# Editing an antibody Fv against a ParA family protein

Target, a ParA family protein from Bacteroidota: MKTIIAIKNSGNKGKTEIARKLANLLVEVHSDFKPIYPIPFNILKETDFSIVLKIDEKIVGIESQGDPGTNLKTRLETLILEYNCDLIICTCRSRGETVRSISAIANLHKFQTIWDSTYESKICHEEINKLKAEHLYDLMKKLKLT

Starting Fv, with VH and VL each numbered sequentially: VH: QVQLQESGPGLVKPSETLSLTCTVSGGSISSSNNLWGWIRQPPGKGLEWIGSINSSGFTRYNPSLKSRVTISVDTSKNQFSLKMNSMTAADTAVYYCARYNLTVDESRGNTQTIEEAYWGQGTLVTVSS VL: QSALTQPPSVSGAPGQRVAISCTGSSANIGAGNYVHWYQQLPRTAPKLLIYGSSNRPSGVPDRFSGSQSGTSASLVITGLQPEDEADYFCQSGSFFGPPSVFGTGTKVTVL

Predicted starting complex, target first:
Amino acid sequence: MKTIIAIKNSGNKGKTEIARKLANLLVEVHSDFKPIYPIPFNILKETDFSIVLKIDEKIVGIESQGDPGTNLKTRLETLILEYNCDLIICTCRSRGETVRSISAIANLHKFQTIWDSTYESKICHEEINKLKAEHLYDLMKKLKLT
Amino acid sequence: QVQLQESGPGLVKPSETLSLTCTVSGGSISSSNNLWGWIRQPPGKGLEWIGSINSSGFTRYNPSLKSRVTISVDTSKNQFSLKMNSMTAADTAVYYCARYNLTVDESRGNTQTIEEAYWGQGTLVTVSS
Amino acid sequence: QSALTQPPSVSGAPGQRVAISCTGSSANIGAGNYVHWYQQLPRTAPKLLIYGSSNRPSGVPDRFSGSQSGTSASLVITGLQPEDEADYFCQSGSFFGPPSVFGTGTKVTVL
Repeated sequence: MKTIIAIKNSGNKGKTEIARKLANLLVEVHSDFKPIYPIPFNILKETDFSIVLKIDEKIVGIESQGDPGTNLKTRLETLILEYNCDLIICTCRSRGETVRSISAIANLHKFQTIWDSTYESKICHEEINKLKAEHLYDLMKKLKLT
Repeated sequence: QVQLQESGPGLVKPSETLSLTCTVSGGSISSSNNLWGWIRQPPGKGLEWIGSINSSGFTRYNPSLKSRVTISVDTSKNQFSLKMNSMTAADTAVYYCARYNLTVDESRGNTQTIEEAYWGQGTLVTVSS
Repeated sequence: QSALTQPPSVSGAPGQRVAISCTGSSANIGAGNYVHWYQQLPRTAPKLLIYGSSNRPSGVPDRFSGSQSGTSASLVITGLQPEDEADYFCQSGSFFGPPSVFGTGTKVTVL
């Protein structure tokens, strides 16, 4: 089943950092992955990033930029139509343009959508975001999305 | 100094399959920062992108040609190849292979840009009875 | 996946300035993708002239410059020389994509 996992929350809630930690976990655990985008392959440390990689038979895209006015619809369509992603992890805001873009793209291209969020805490943000990324990875494995 | 050379038949009959090979010298086809492409140019007309392949074997194709094009790589021979099925007279063109050296512009996220581009000399393929 | 639109031809006398437009859409140039330019002399393979919208490879004279704004890009040749008579093609890709789409081509004639 082709799937979009959308990390939904307001701005500055750790969505991009969770996406980054998940990306790093994927390449660590699947050390024989095949990089597809970018060339050369790079997971940016301090800004939003986009990657596509192949893990076994699945093409996985991660798109960390989920703010309004960033052409999210177009970026998701590229991942689907040009990169043939089977699984997309992206971020979005709690409502508005970005949620509508994800819903529209999923409906048009017959992707199921899993709506997720961040763990919110006043402290231990690094550790809580790491745990959230590990949770998402386990979800992906348990649902056989990779 | 990287050099690319196209090889294959100069004449193909209608409905048959074109098979071209690009031989790379002066550099390795396995380099992770390169994209290997095929482009064609009908006589007196513009350039048309056919498709590309990266070092991981991932291919992208021009949507208008996708149904009849296959690009592959043979790392042991330092070559990449083009197959195009169901040739017609409209496919008569000079066929070029190319290498793009790519880099990531971190100031625009992971946006890619070309750093260098190398083209073969081109080979004319005529589709005729 | 429409080709990028260029004027079919431009002309100028030696020493003059010419500009070549490359018009795309919100899905390519307007999404912030880079534009690359190639010079093709008669009966030769294209040669990279401008990359990353505004950068010149080694050996390309500084009279060639490129820029990008909105859904369009521009190649400018100042101090036009007889050897600049050639066909010029822009190239870009879709969002994320490496280069894939060429412009329609522009013949530059030196009068």

All structures and outcomes below were predicted computationally, and none was measured in a binding experiment.

## Step 1: VL P98K

The edit VL P98K, in CDR-L3, was predicted to be severely damaging. The proline had made no persistent contact with the target, yet with lysine in its place the Fv could not be positioned reliably, leaving no new contacts to interpret.

Proline restricts the backbone, so it may have held CDR-L3 in a shape that its neighbours needed. The starting design remained the incumbent, the design on which the next edit was made.

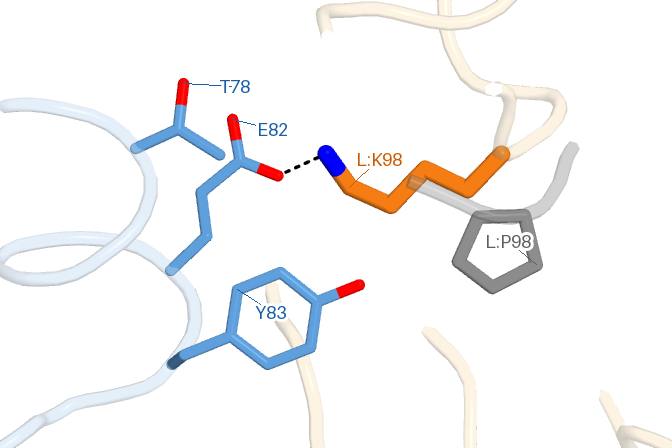
VL P98K, with the old side chain in gray, the new one in orange, and target T78, E82 and Y83 in blue. The close-ups each come from a single predicted structure, whose polar contacts are dashed; the description keeps to bonds found in a majority of the models.

## Step 2: VH R60W

With VH R60W, in CDR-H2, the modelled interaction got stronger. The arginine had formed a salt bridge with target E82, whereas the tryptophan lay against target I36, I39 and Y83. Elsewhere, VL F96 gained a backbone hydrogen bond to target Y83, and VH N54 lost its contact with target I39.

An exposed salt bridge often contributes little, because water already solvates both charges well. Covering nonpolar side chains with a broad indole ring was probably the better use of this position. The variant became the incumbent.

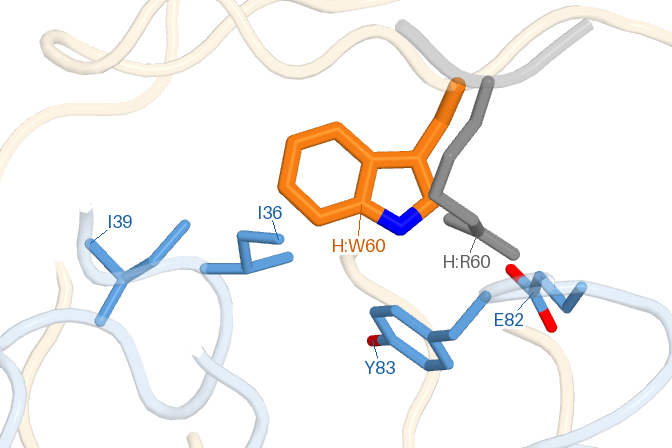
VH R60W beside target I36, I39, E82 and Y83.

## Step 3: VH Q112G

Removing a CDR-H3 side chain through VH Q112G was predicted to be advantageous. The glutamine had rested against target Y37 and hydrogen-bonded to the backbone of target I39, while the glycine only grazed I39.

Those lost contacts did not explain the gain. Glycine can adopt backbone angles that other residues find difficult, so it may have let the loop settle more comfortably against the target. The edit was carried forward with VH R60W.

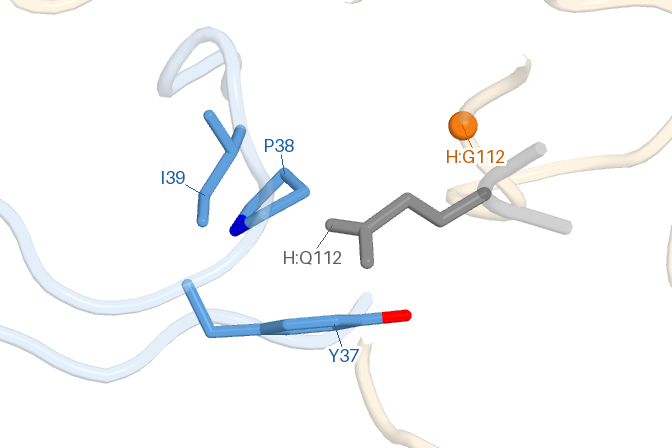
VH Q112G with target Y37, P38 and I39.

## Step 4: VH S56L

The design carrying VH S56L, in CDR-H2, ranked worse than the incumbent. Serine had made a hydrogen bond to the backbone of target P35. Leucine, whose side chain cannot form one, instead leaned on target K34 and P35.

The added nonpolar contact apparently did not repay the loss of the polar one in this setting. Serine was retained.

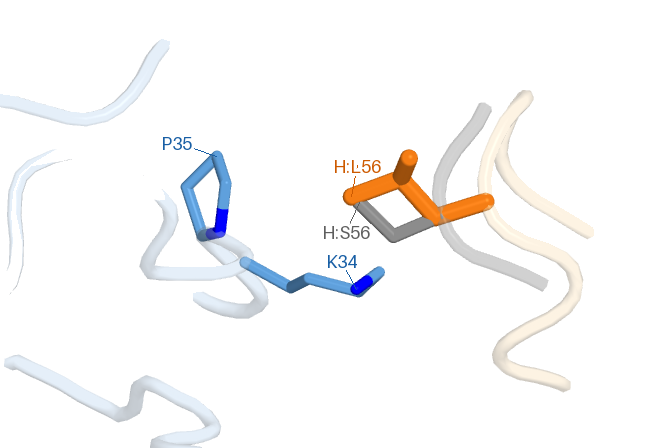
VH S56L next to target K34 and P35.

## Step 5: VH V104I

VH V104I, in CDR-H3, was predicted to be tolerated, with no clear gain or loss. Valine had touched target P40, and isoleucine, larger by a methylene group, reached target P38 and N42 as well.

A wider footprint therefore did not guarantee a better design, perhaps because the extra contacts buried little surface. The incumbent kept its valine.

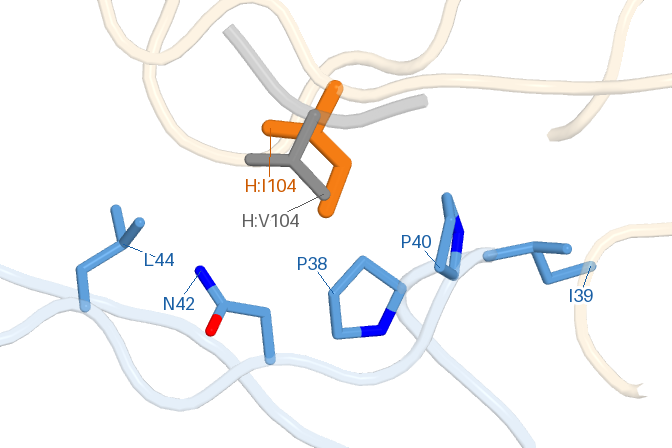
VH V104I among target P38, I39, P40, N42 and L44.

## Step 6: VL F96M

The CDR-L3 edit VL F96M was predicted to be helpful. Phenylalanine had sat among target Y37, S50, T78 and L79. Methionine exchanged the S50 contact for one with target R75 and kept the others, along with the backbone hydrogen bond to target Y83. Contacts also appeared on the other chain: VH S56 with target K34, VH L102 with target P40, and VH V104 with target N42.

Methionine is hydrophobic but more flexible than an aromatic ring. It may have adapted better to the surface beside the target helix and allowed VH to sit closer. This design took over as the incumbent.

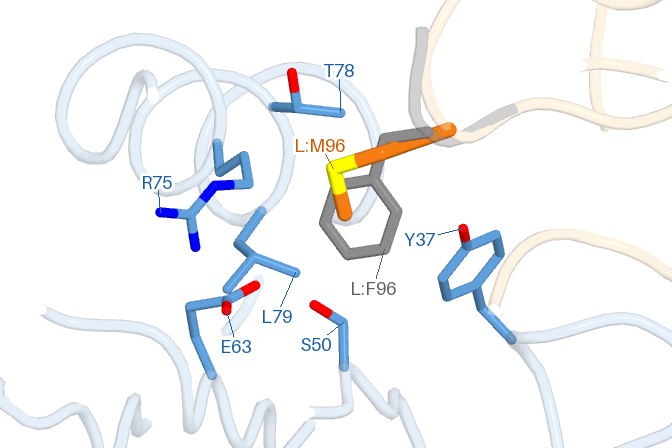
VL F96M with target Y37, S50, E63, R75, T78 and L79.

## Step 7: VH T103A and VH T111N

Made together in CDR-H3, VH T103A and VH T111N left the modelled interaction about as strong as before. At VH position 103, threonine and alanine alike only brushed target P40. VH T111 had lain against target I39, but the asparagine found no lasting partner.

Neither threonine seemed essential, although a paired edit can conceal opposing effects. Neither edit was adopted.

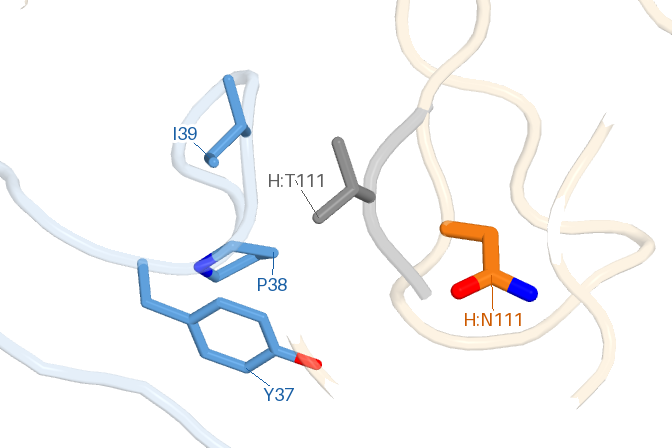
VH T111N near target Y37, P38 and I39.

## Step 8: VL N28D

Introducing a negative charge into CDR-L1 with VL N28D was predicted to be harmless but brought no benefit. Neither asparagine nor aspartate engaged the target consistently. Farther away, VH N33 lost its contact with target P40, and VH G112 lost a main-chain hydrogen bond that it had by then formed with the backbone of target I39.

The edited residue's distance from the target probably accounted for the neutral result. The incumbent was unchanged.

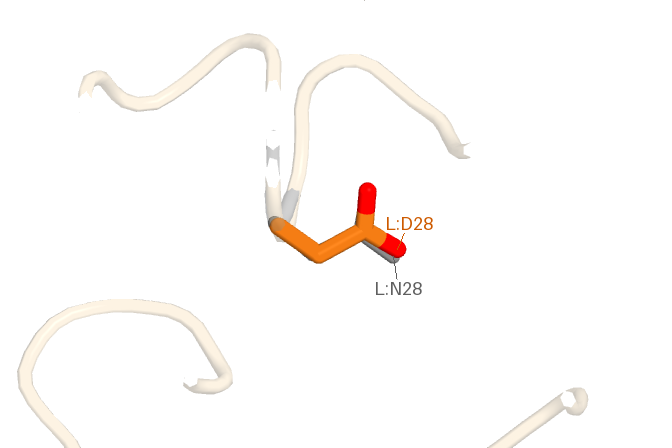
VL N28D, with no target residue near enough to be drawn.

## Step 9: VH F58Y

The CDR-H2 variant VH F58Y ranked about level with the incumbent. Both rings nestled against target I36 and Y83. Tyrosine added a hydrogen bond to the backbone of target E82, while VH L102 lost its contact with target P40.

A hydroxyl group must give up bonds to water when it bonds to a protein, and that cost, or the lost contact, may have cancelled any gain. Phenylalanine stayed.

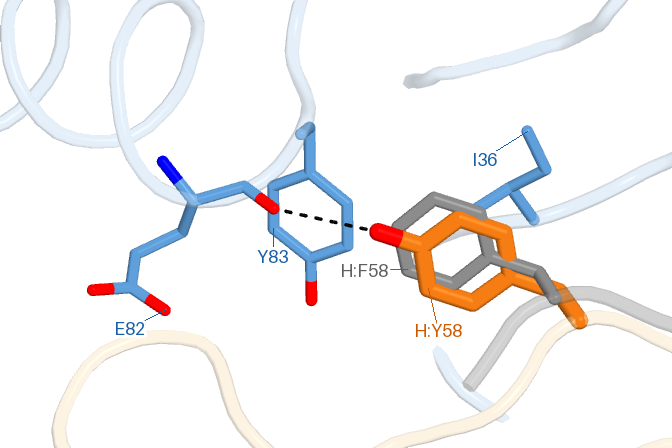
VH F58Y alongside target I36, E82 and Y83.

## Step 10: VH S56E

VH S56E, in CDR-H2, made no appreciable difference to the modelled interaction. Glutamate rested against target K34, as serine did in the incumbent, and the backbone hydrogen bond between VH G112 and target I39 disappeared.

An acid beside a lysine might suggest a salt bridge, but none was seen, and both charges may have remained solvated. The edit was set aside.

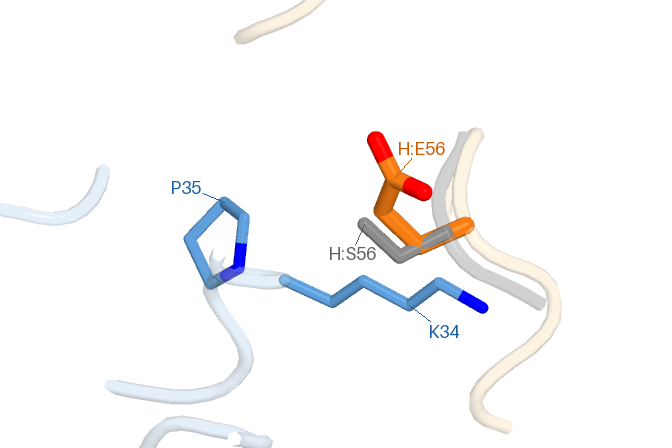
VH S56E beside target K34 and P35.

## Step 11: VH E106K

The charge reversal VH E106K, in CDR-H3, was predicted to be tolerated without improving the design. Glutamate had only skimmed target N42, L44 and K45, and lysine made similarly faint contact with N42 and L44.

Such indifference to charge suggested a mostly solvent-exposed position at the rim of the interface. The incumbent stood.

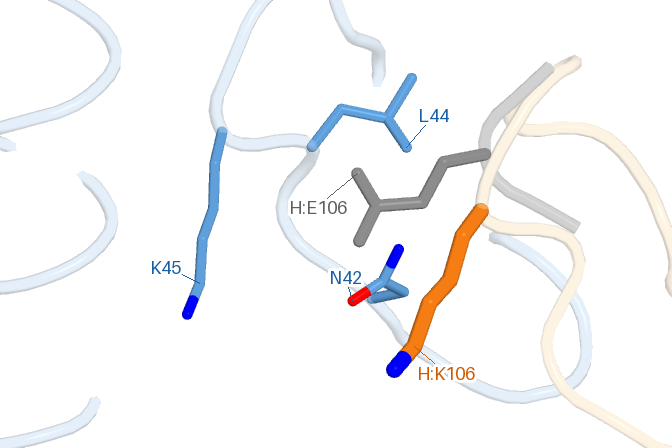
VH E106K with target N42, L44 and K45.

## Step 12: VH S56Y and VH E106T

When VH S56Y in CDR-H2 was combined with VH E106T in CDR-H3, the modelled interaction got stronger. Where serine had touched target K34, tyrosine covered both K34 and P35. The threonine stayed at the fringe of target N42 and L44, without glutamate's glancing contact with target K45.

Aromatic rings lie well against proline and the aliphatic stem of lysine, which made the tyrosine a plausible contributor. Neither edit was tested alone, however, so the credit could not be divided. Both entered the incumbent.

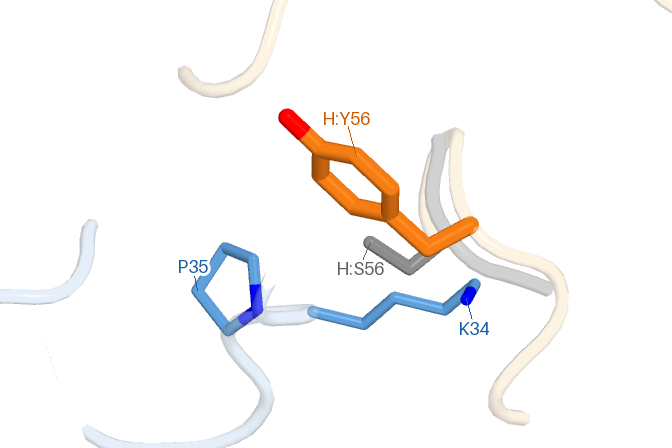
VH S56Y next to target K34 and P35.

## Step 13: VH Y56R

Replacing that CDR-H2 tyrosine through VH Y56R was predicted to be harmful. Arginine contacted the same target residues, K34 and P35, so the identity of its partners did not explain the decline.

A positive charge beside target K34 may have been unfavorable, or the flexible chain may have matched the surface less well than a ring. Tyrosine was kept.

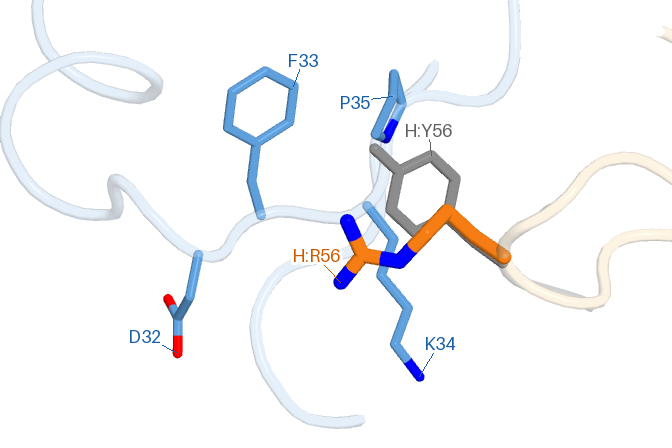
VH Y56R with target D32, F33, K34 and P35.

## Step 14: VH F58L

With VH F58L, in CDR-H2, the modelled interaction got much weaker. Leucine still reached target I36 and Y83, as phenylalanine had, but other contacts gave way. VH N54 lost its hydrogen bond to the backbone of target P35, VH W60 parted from target I36, and VL P98 lost the contact it had acquired with target I39.

The flat ring probably supported the surrounding interface in a way that a smaller, branched side chain could not. The edit was rejected.

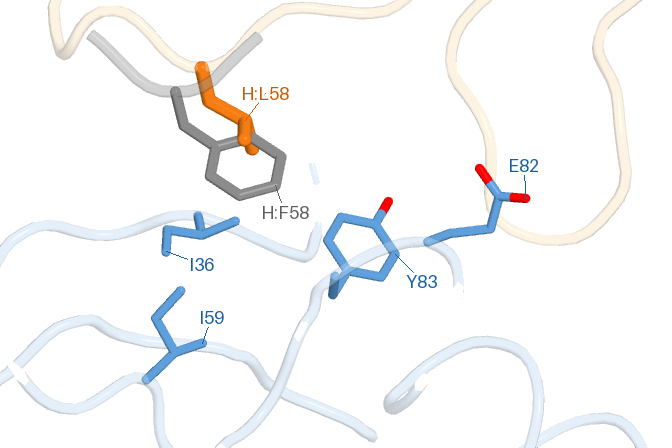
VH F58L among target I36, I59, E82 and Y83.

## The final design

The best design overall was the incumbent from step 12: VH: QVQLQESGPGLVKPSETLSLTCTVSGGSISSSNNLWGWIRQPPGKGLEWIGSINSYGFTWYNPSLKSRVTISVDTSKNQFSLKMNSMTAADTAVYYCARYNLTVDTSRGNTGTIEEAYWGQGTLVTVSS VL: QSALTQPPSVSGAPGQRVAISCTGSSANIGAGNYVHWYQQLPRTAPKLLIYGSSNRPSGVPDRFSGSQSGTSASLVITGLQPEDEADYFCQSGSFMGPPSVFGTGTKVTVL

It carried VH S56Y, R60W, E106T and Q112G together with VL F96M. It ranked far better than the starting Fv, and its interface was predicted with confidence.

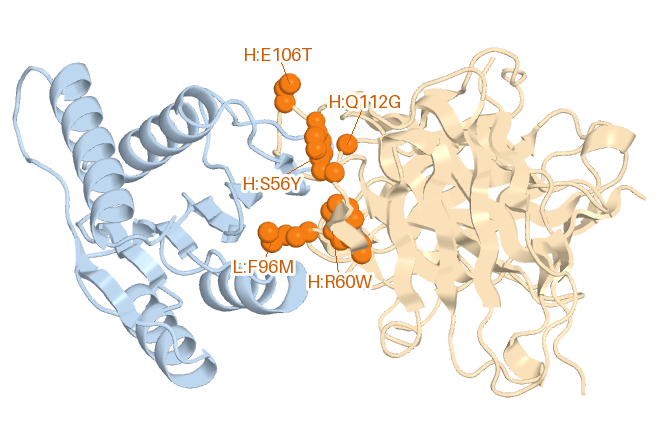
The final complex, with the target in pale blue, the Fv in pale orange, and the side chains that differ from the start as orange spheres.

## What this target wanted from a binder

The predictions favored aromatic side chains in CDR-H2 over the largely nonpolar patch of target I36, I39 and Y83. Tryptophan was preferred to a salt-bridging arginine at VH 60, and either phenylalanine or tyrosine served at VH 58. Beside target K34 and P35, the best design had tyrosine at VH 56, although its advantage over serine was seen only together with VH E106T.

In CDR-L3, the predictions favored flexible, hydrophobic methionine at VL 96, against target Y37, R75 and T78, and the retention of proline at VL 98. VL F95, which was never varied, met target T74 and R75. In CDR-H3, glycine was preferred at VH 112, where the final backbone hydrogen-bonded to that of target I39. VH L102 and V104 covered target P40, while VH positions 103, 104, 106 and 111 accepted the replacements tried.

The predictions argued most strongly against leucine at VH 58 and lysine at VL 98, and also against leucine or arginine at VH 56. Extra contacts or an added hydrogen bond were not enough on their own, and the fit of each side chain to its surroundings appeared to matter more.